Nanobody substitutions against a Collinsella cyclophilin-like protein

Target, a cyclophilin-like domain-containing protein from Collinsella (possibly one domain of it): MDTVRITVAMDGCAVAGELNDTLPAHALARLLPLDLTFIGTGIALCAPLPVELPWDDAPIHCGWRDGDINYSVQGRWLAVLCGDEENSGRYGGQCTIGHIEGSLERLGRLTGAHAARIVRASGSAMADEGAQREATA

Starting binder, a 117-residue nanobody (VHH): EVQLVESGGGLVQPGGSLRLSCAASGGTSSSNIMGWFRQAPGKEREFVAAIVAGFGLTAYADSVKGRFTISADNSKNTAYLQMNSLKPEDTAVYYCAKFKGNNNADWGQGTLVTVSS

Predicted starting complex, target first:
Amino acid sequence: MDTVRITVAMDGCAVAGELNDTLPAHALARLLPLDLTFIGTGIALCAPLPVELPWDDAPIHCGWRDGDINYSVQGRWLAVLCGDEENSGRYGGQCTIGHIEGSLERLGRLTGAHAARIVRASGSAMADEGAQREATA
Amino acid sequence: EVQLVESGGGLVQPGGSLRLSCAASGGTSSSNIMGWFRQAPGKEREFVAAIVAGFGLTAYADSVKGRFTISADNSKNTAYLQMNSLKPEDTAVYYCAKFKGNNNADWGQGTLVTVSS
């Protein structure tokens, strides 16, 4: 299987996602599970990664659709995009490496620093993981 | 390990301004997400501001919105916090953080900001 299902858990909620078949997506999958700190800005949740992902052959673009999971090449951070997609074209340097498969409502309301955990979903049906402890901000 | 050197703290009257700087050096991470936290006596450390430097996206605590501005100079690996319209309740030790990818951060030693008449 060329794609990987994941769970992104933070602030007492968990959302499903799927990593795509790009080089950086496969590299991220091999690092899971990951504990990350997401910075919520109102339109994107961004978390630095512990290592650079390989991206040499991945499409680099501007803009996003809400729900995209993107890797920022210059910044070496992962983003979950939650809003403002019609104005997103001014943000570049991104590879789309996956997509959130659920509601963005709770994620889009997060501001500041939040502890999160990303895990692979098991081979069985996607399970809703328990709440993560809230990160101090 | 990244080393963070903060500067710019001091004593200022209410309504005044200060500019904090945080220069990051060393380490094996090239993360461009930096922020500021503060801790007043007897209180828990609280989030103040953060910047995602590659996008220029920012986050602020409600208590500082409109008064504080975070910025970054990626070529110098430095974050700045411009603090305007300072109030006595802004008195705290201000800590710079550079966020890491394992749910962790490198922290500076802190710089004291005192707002008092």

The site comprised target strands carrying D35, L36, T37, I39, C46, P48 and W77, with loops contributing T41, I43 and Y91. The nanobody met it through I33 in CDR1, framework F47, CDR2 residues including F55 and L57, and F99 and N103 in CDR3. Numbering is sequential along each chain and follows no antibody scheme.

All structures and binding effects here were computed, and none was measured. Each candidate was built on the current lead, initially the starting binder, and compared with it.

1. F55I+T58I ranked far lower. In CDR2, F55 had rested against target W77, Y91 and Q94, while T58 only grazed target T41. The candidate could not be placed on the target with confidence, so its contacts were unknown. Losing a flat ring beside two target aromatics was a plausible cost, though not separable from T58I. The starting binder remained the current lead.

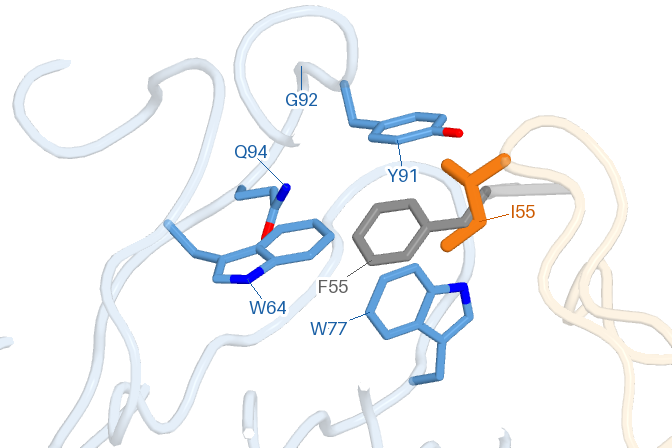
F55I near target W77, Y91 and Q94, with the old side chain in gray, the new one in orange and target residues in blue. In every panel, a dashed line is a polar contact in that particular model; the discussion ignores those that don't recur across predictions.

2. A59V+K100F was predicted to be deleterious. A59 in CDR2 had lain at the fringe of target I39, G40 and G112, and the bulkier valine met T111 instead. In CDR3, phenylalanine skimmed target P48 just as lightly as lysine had. These small contact changes did not explain the decline, and neither substitution was kept.

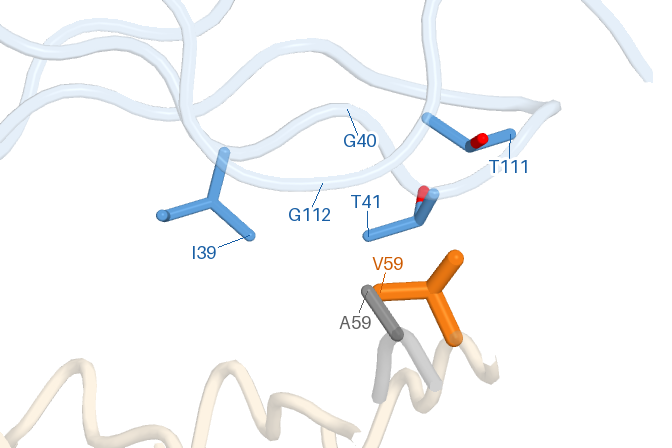
A59V with target I39, G40, T111 and G112.

3. For I33P+L57F, predicted affinity was much lower. I33 had covered target C46, A47, P48 and W77, whereas proline reached only I39 and P48. F57 kept the leucine's contacts with target T41, I43 and Y91 and added A44, C46 and W64, but binder A50 lost target I39 and binder F99 lost P48. Proline may have strained CDR1, or the larger ring may have displaced its neighbors. The pair was dropped.

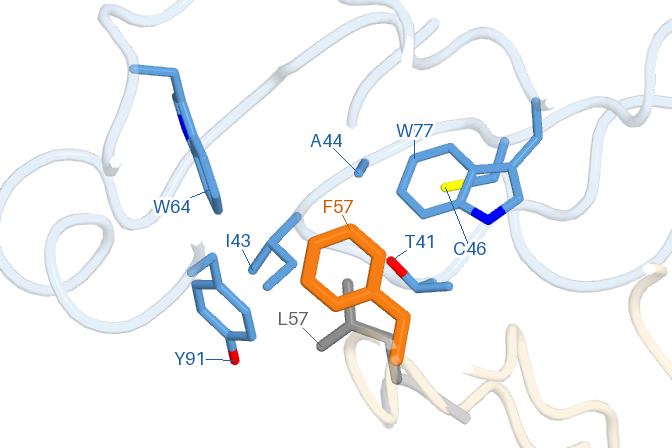
L57F among target T41, I43, A44, C46, W64 and Y91.

4. I33V+L57S also ranked far worse. Valine retained only target P48, and serine held T41 while giving up I43 and Y91. Binder F55 gained target C46 but lost Q94. Shortening both side chains probably left hydrophobic target surface uncovered, and a small hydroxyl group was a poor replacement for leucine beside I43. The current lead was unchanged.

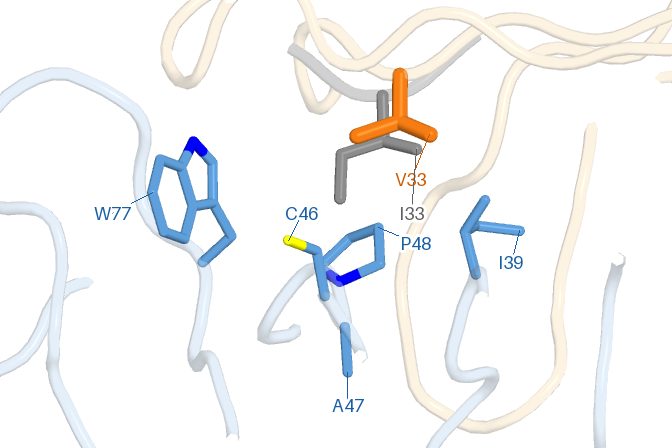
I33V with target C46, A47, P48 and W77.

5. F55L+G101T was predicted to be strongly deleterious and was discarded. Leucine still met target W77 and Y91 but no longer Q94. In CDR3, where glycine had made only glancing contacts, T101 hydrogen-bonded to the backbone of target D35 and leaned on P50. Meanwhile binder F99 lost target T37, and binder N103 stopped nestling against D35. The missing ring at 55, a rearranged CDR3, or both could have been responsible.

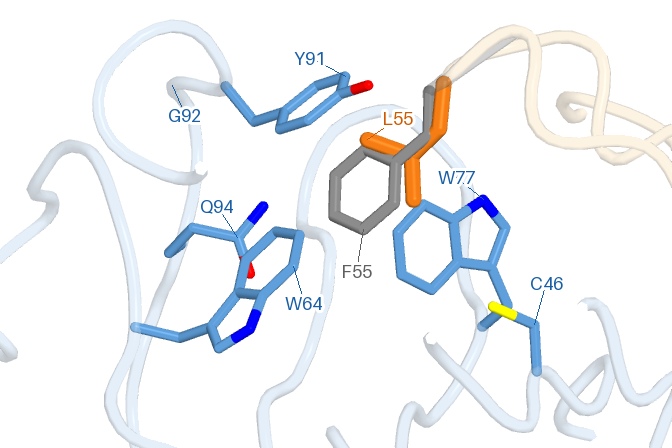
F55L beside target W77, Y91 and Q94.

6. F99Y+K100M ranked much lower. F99 had spanned target T37, I39 and P48. Tyrosine kept T37 and I39 but traded P48 for A113, and binder I33 lost target W77. M100 stayed as peripheral as the lysine. The added hydroxyl may have shifted the ring on this largely nonpolar patch, although the methionine could not be excluded as a cause. Neither was carried forward.

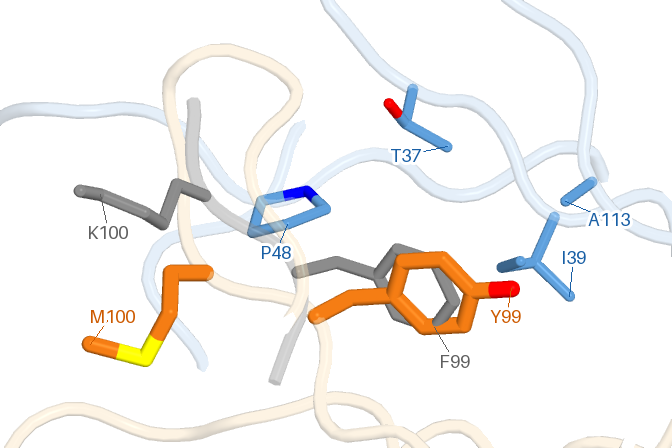
F99Y+K100M with target T37, I39, P48 and A113.

7. Predicted affinity fell steeply with I33W+T58L. Tryptophan contacted target I39 and P48 but lost the isoleucine's hold on C46, A47 and W77, while L58 remained marginal to target T41. New contacts from binder F37 to target A113 and binder F55 to target S72 suggested a shifted pose, perhaps because the indole was too large for the space. The current lead stood.

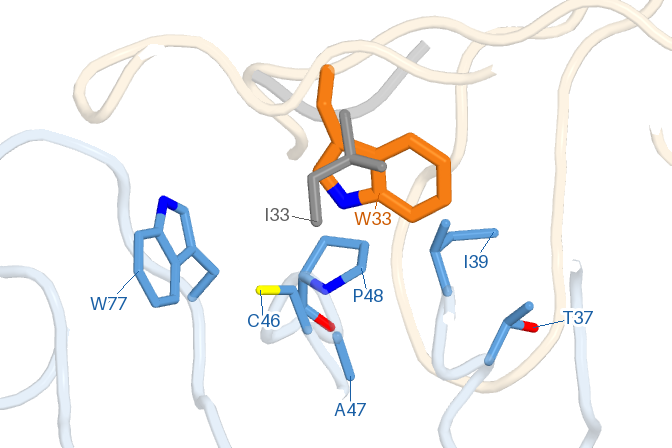
I33W with target I39, C46, P48 and W77.

8. N102L+N103R ranked far worse. In CDR3, N103 had paired backbone to backbone with target D35 and hydrogen-bonded to T37. Arginine stayed against D35 and L36 and formed a salt bridge with D35, but the T37 bond disappeared. L102, replacing a loosely engaged asparagine, took over the backbone pairing and touched target P50. A charge pair that probably lay near solvent may have been poor compensation for the asparagine's bond. The pair was rejected.

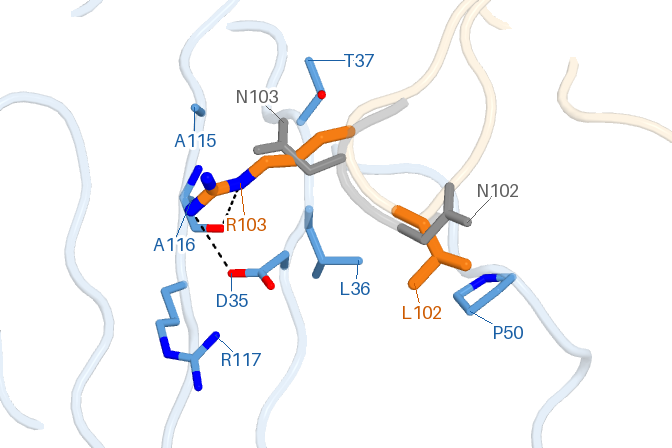
N102L+N103R along target D35, L36, T37 and P50.

9. I33F+G101E was predicted to be neutral. Phenylalanine preserved the isoleucine's contacts with target C46, A47, P48 and W77 and added I39, while E101 settled against target P50. Elsewhere, gains such as a backbone hydrogen bond from binder K100 to target T37 came with losses such as binder F99 leaving P48. Position 33 seemed to tolerate a ring that still covered the original patch, though opposing effects could have cancelled. The starting binder stayed in place.

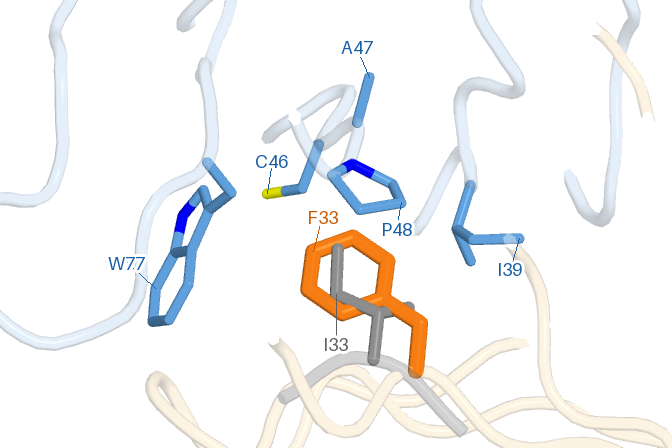
I33F over target I39, C46, A47, P48 and W77.

10. S31T+G54L ranked higher. G54 in CDR2 had made no lasting contact, and leucine now reached target Q74. In CDR1, S31 had brushed target P48, G75 and R76, while threonine brushed only G75. Burying more surface against the Q74 loop was a likely benefit, but the substitutions were not tested apart. This candidate became the current lead.

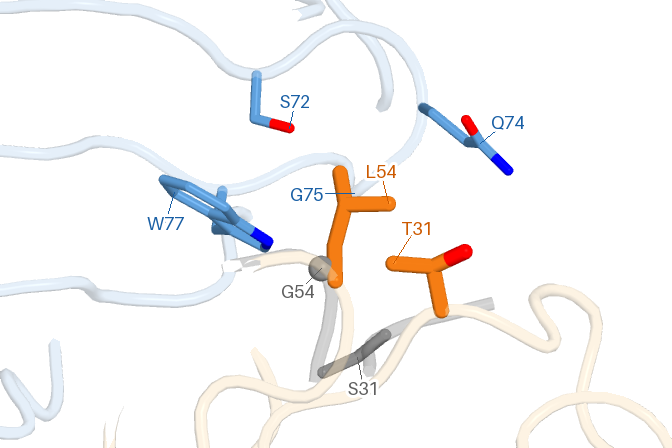
S31T+G54L near target Q74, G75 and W77, with the old binder laid onto the new pose.

11. With S29F+F55W, predicted affinity was higher. Tryptophan kept the contacts of F55 with target W77, Y91 and Q94 and extended to W64 and A79. Position 29 in CDR1 stayed clear of the target before and after. The broader ring probably filled this aromatic-lined patch more completely, although an indirect effect of F29 remained possible. Both substitutions joined the current lead.

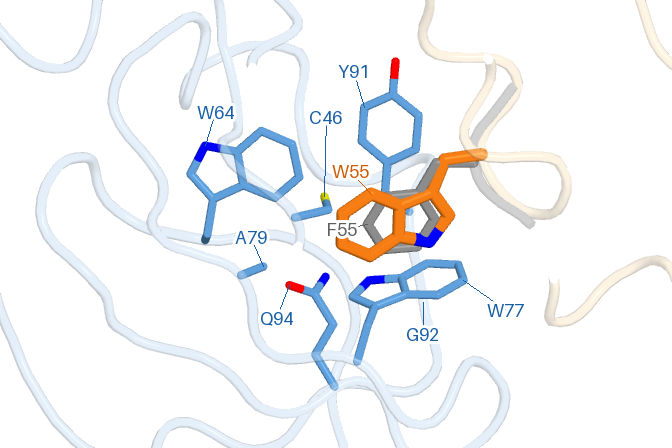
F55W among target W64, W77, A79, Y91 and Q94.

12. N104G+A105Y ranked about level with the current lead. Neither original CDR3 residue had engaged the target. Glycine did not either, and tyrosine came only to the edge of target T37. So little change at the interface was consistent with the outcome, and the pair was not adopted.

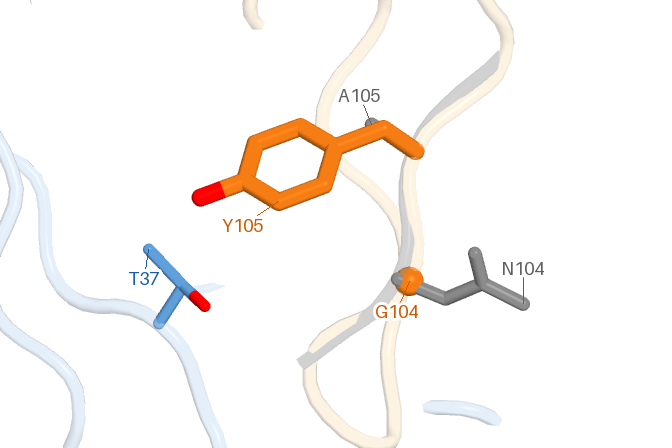
N104G+A105Y near target T37.

13. I33V+K100Y was predicted to be deleterious. In the current lead, I33 lay against target I39, C46, P48 and W77, and valine kept only P48 and W77. Y100 skirted target P48, L49, P50 and R76 without settling on them, and binder F99 lost target I39 and A113. As in candidate 4, valine appeared too short to cover C46, though it again came with a second substitution. Neither was retained.

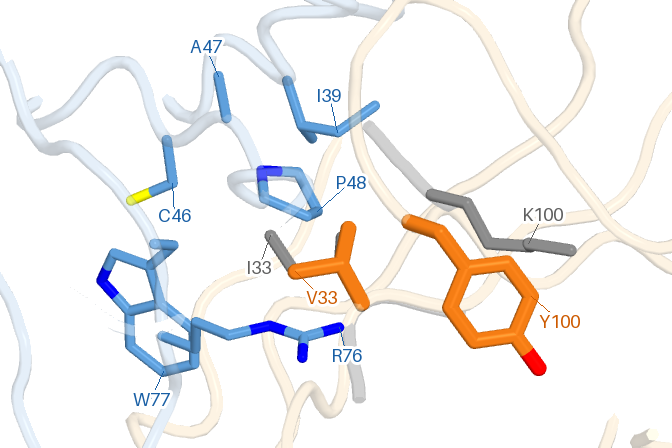
I33V+K100Y with target I39, C46, P48, R76 and W77.

14. L54T+W55Y ranked lower. L54 had rested on target Q74 and W77, whereas threonine hardly reached W77. Tyrosine hydrogen-bonded to target Q94 and the backbone of G92 but surrendered W64 and A79, and binder F99 lost target A113. The new polar bonds apparently did not repay the nonpolar coverage lost across both positions. L54 and W55 were kept.

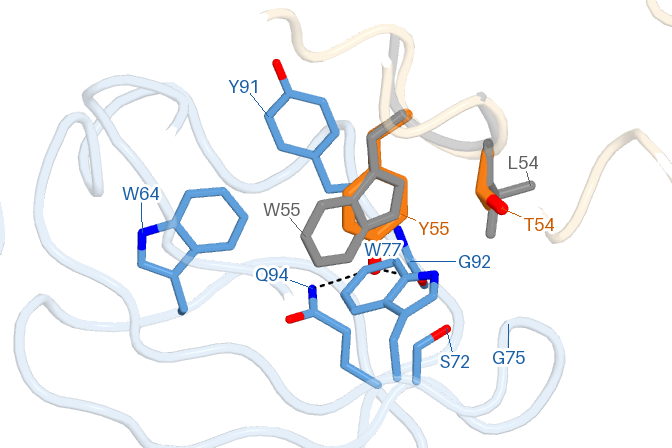
L54T+W55Y with target W64, W77, Y91, G92 and Q94.

15. A53I+N104G was predicted to be beneficial. Neither CDR2 position 53 nor CDR3 position 104 held a persistent target contact before or after, and binder L54 lost target Q74, so contacts did not explain the gain. A change in loop shape was conceivable. N104G had appeared in a neutral pair in candidate 12, which hinted at a role for I53 without establishing it. This candidate became the current lead.

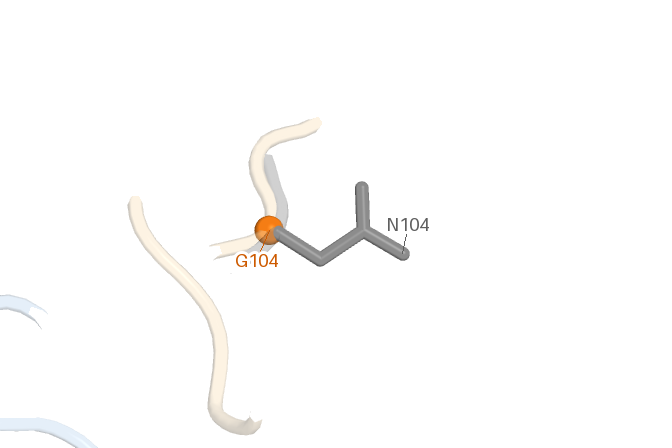
N104G, with no target residue close enough to be drawn.

16. A50F+G101T ranked much worse. A50 in CDR2 had only bordered target I39, and phenylalanine pressed against I39, G112 and A113. T101 firmed up the glycine's faint contacts with target L49 and P50. However, binder F47 lost target A113, and binder F99 lost T37 and P48. The added bulk may have crowded out established contacts, and F99 had also left T37 when G101T appeared in candidate 5. The pair was discarded.

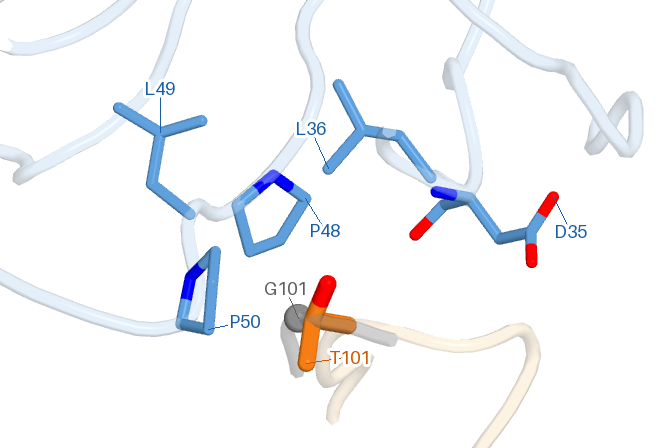
G101T beside target P48, L49 and P50.

Candidate 15 was the best design overall, carrying S29F+S31T+A53I+G54L+F55W+N104G. It ranked far higher than the starting binder, and its interface was modelled with confidence.

Final sequence: EVQLVESGGGLVQPGGSLRLSCAASGGTFSTNIMGWFRQAPGKEREFVAAIVILWGLTAYADSVKGRFTISADNSKNTAYLQMNSLKPEDTAVYYCAKFKGNNGADWGQGTLVTVSS

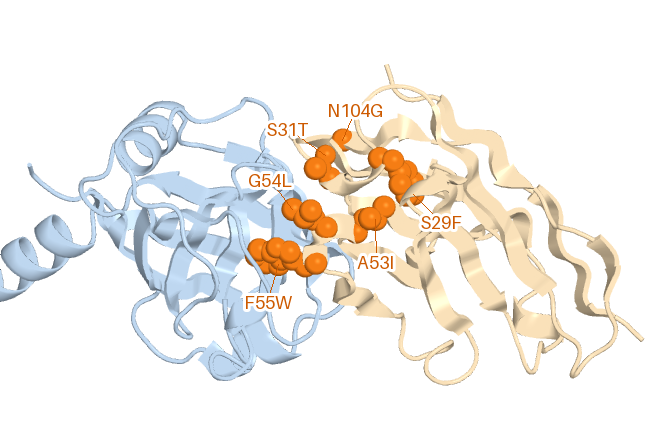
The whole final complex, with the target in pale blue, the binder in pale orange and side chains that differ from the start as orange spheres.

For this target, the predictions favored broad hydrophobic coverage around C46 and W77, with hydrogen bonds along the D35 to T37 strand. Because substitutions came in pairs, preferences at single positions were inferences. Binder position 55 did best with tryptophan, which contacted target C46, W64, W77, A79, Y91 and Q94 in the final model. Position 33 suited isoleucine, or possibly phenylalanine, over target I39, C46, P48 and W77. Binder L57 covered target T41, I43 and Y91, binder F99 spanned target T37, I39, P48 and A113, and binder F47 met target G112 and A113. Binder T31, V52 and L54 lined the W77 side of the site. On the polar edge, binder N102 paired with the backbone of target D35, and binder N103 hydrogen-bonded to target L36 and T37.

The predictions disfavored candidates with smaller side chains at binder position 55, proline, valine or tryptophan at 33, serine or phenylalanine at 57, tyrosine at 99, phenylalanine at 50, threonine at 101 or arginine at 103. Large hydrophobic residues at 100 found no firm contact. New hydrogen bonds, a salt bridge or extra bulk generally failed to improve the ranking when established contacts were lost in exchange.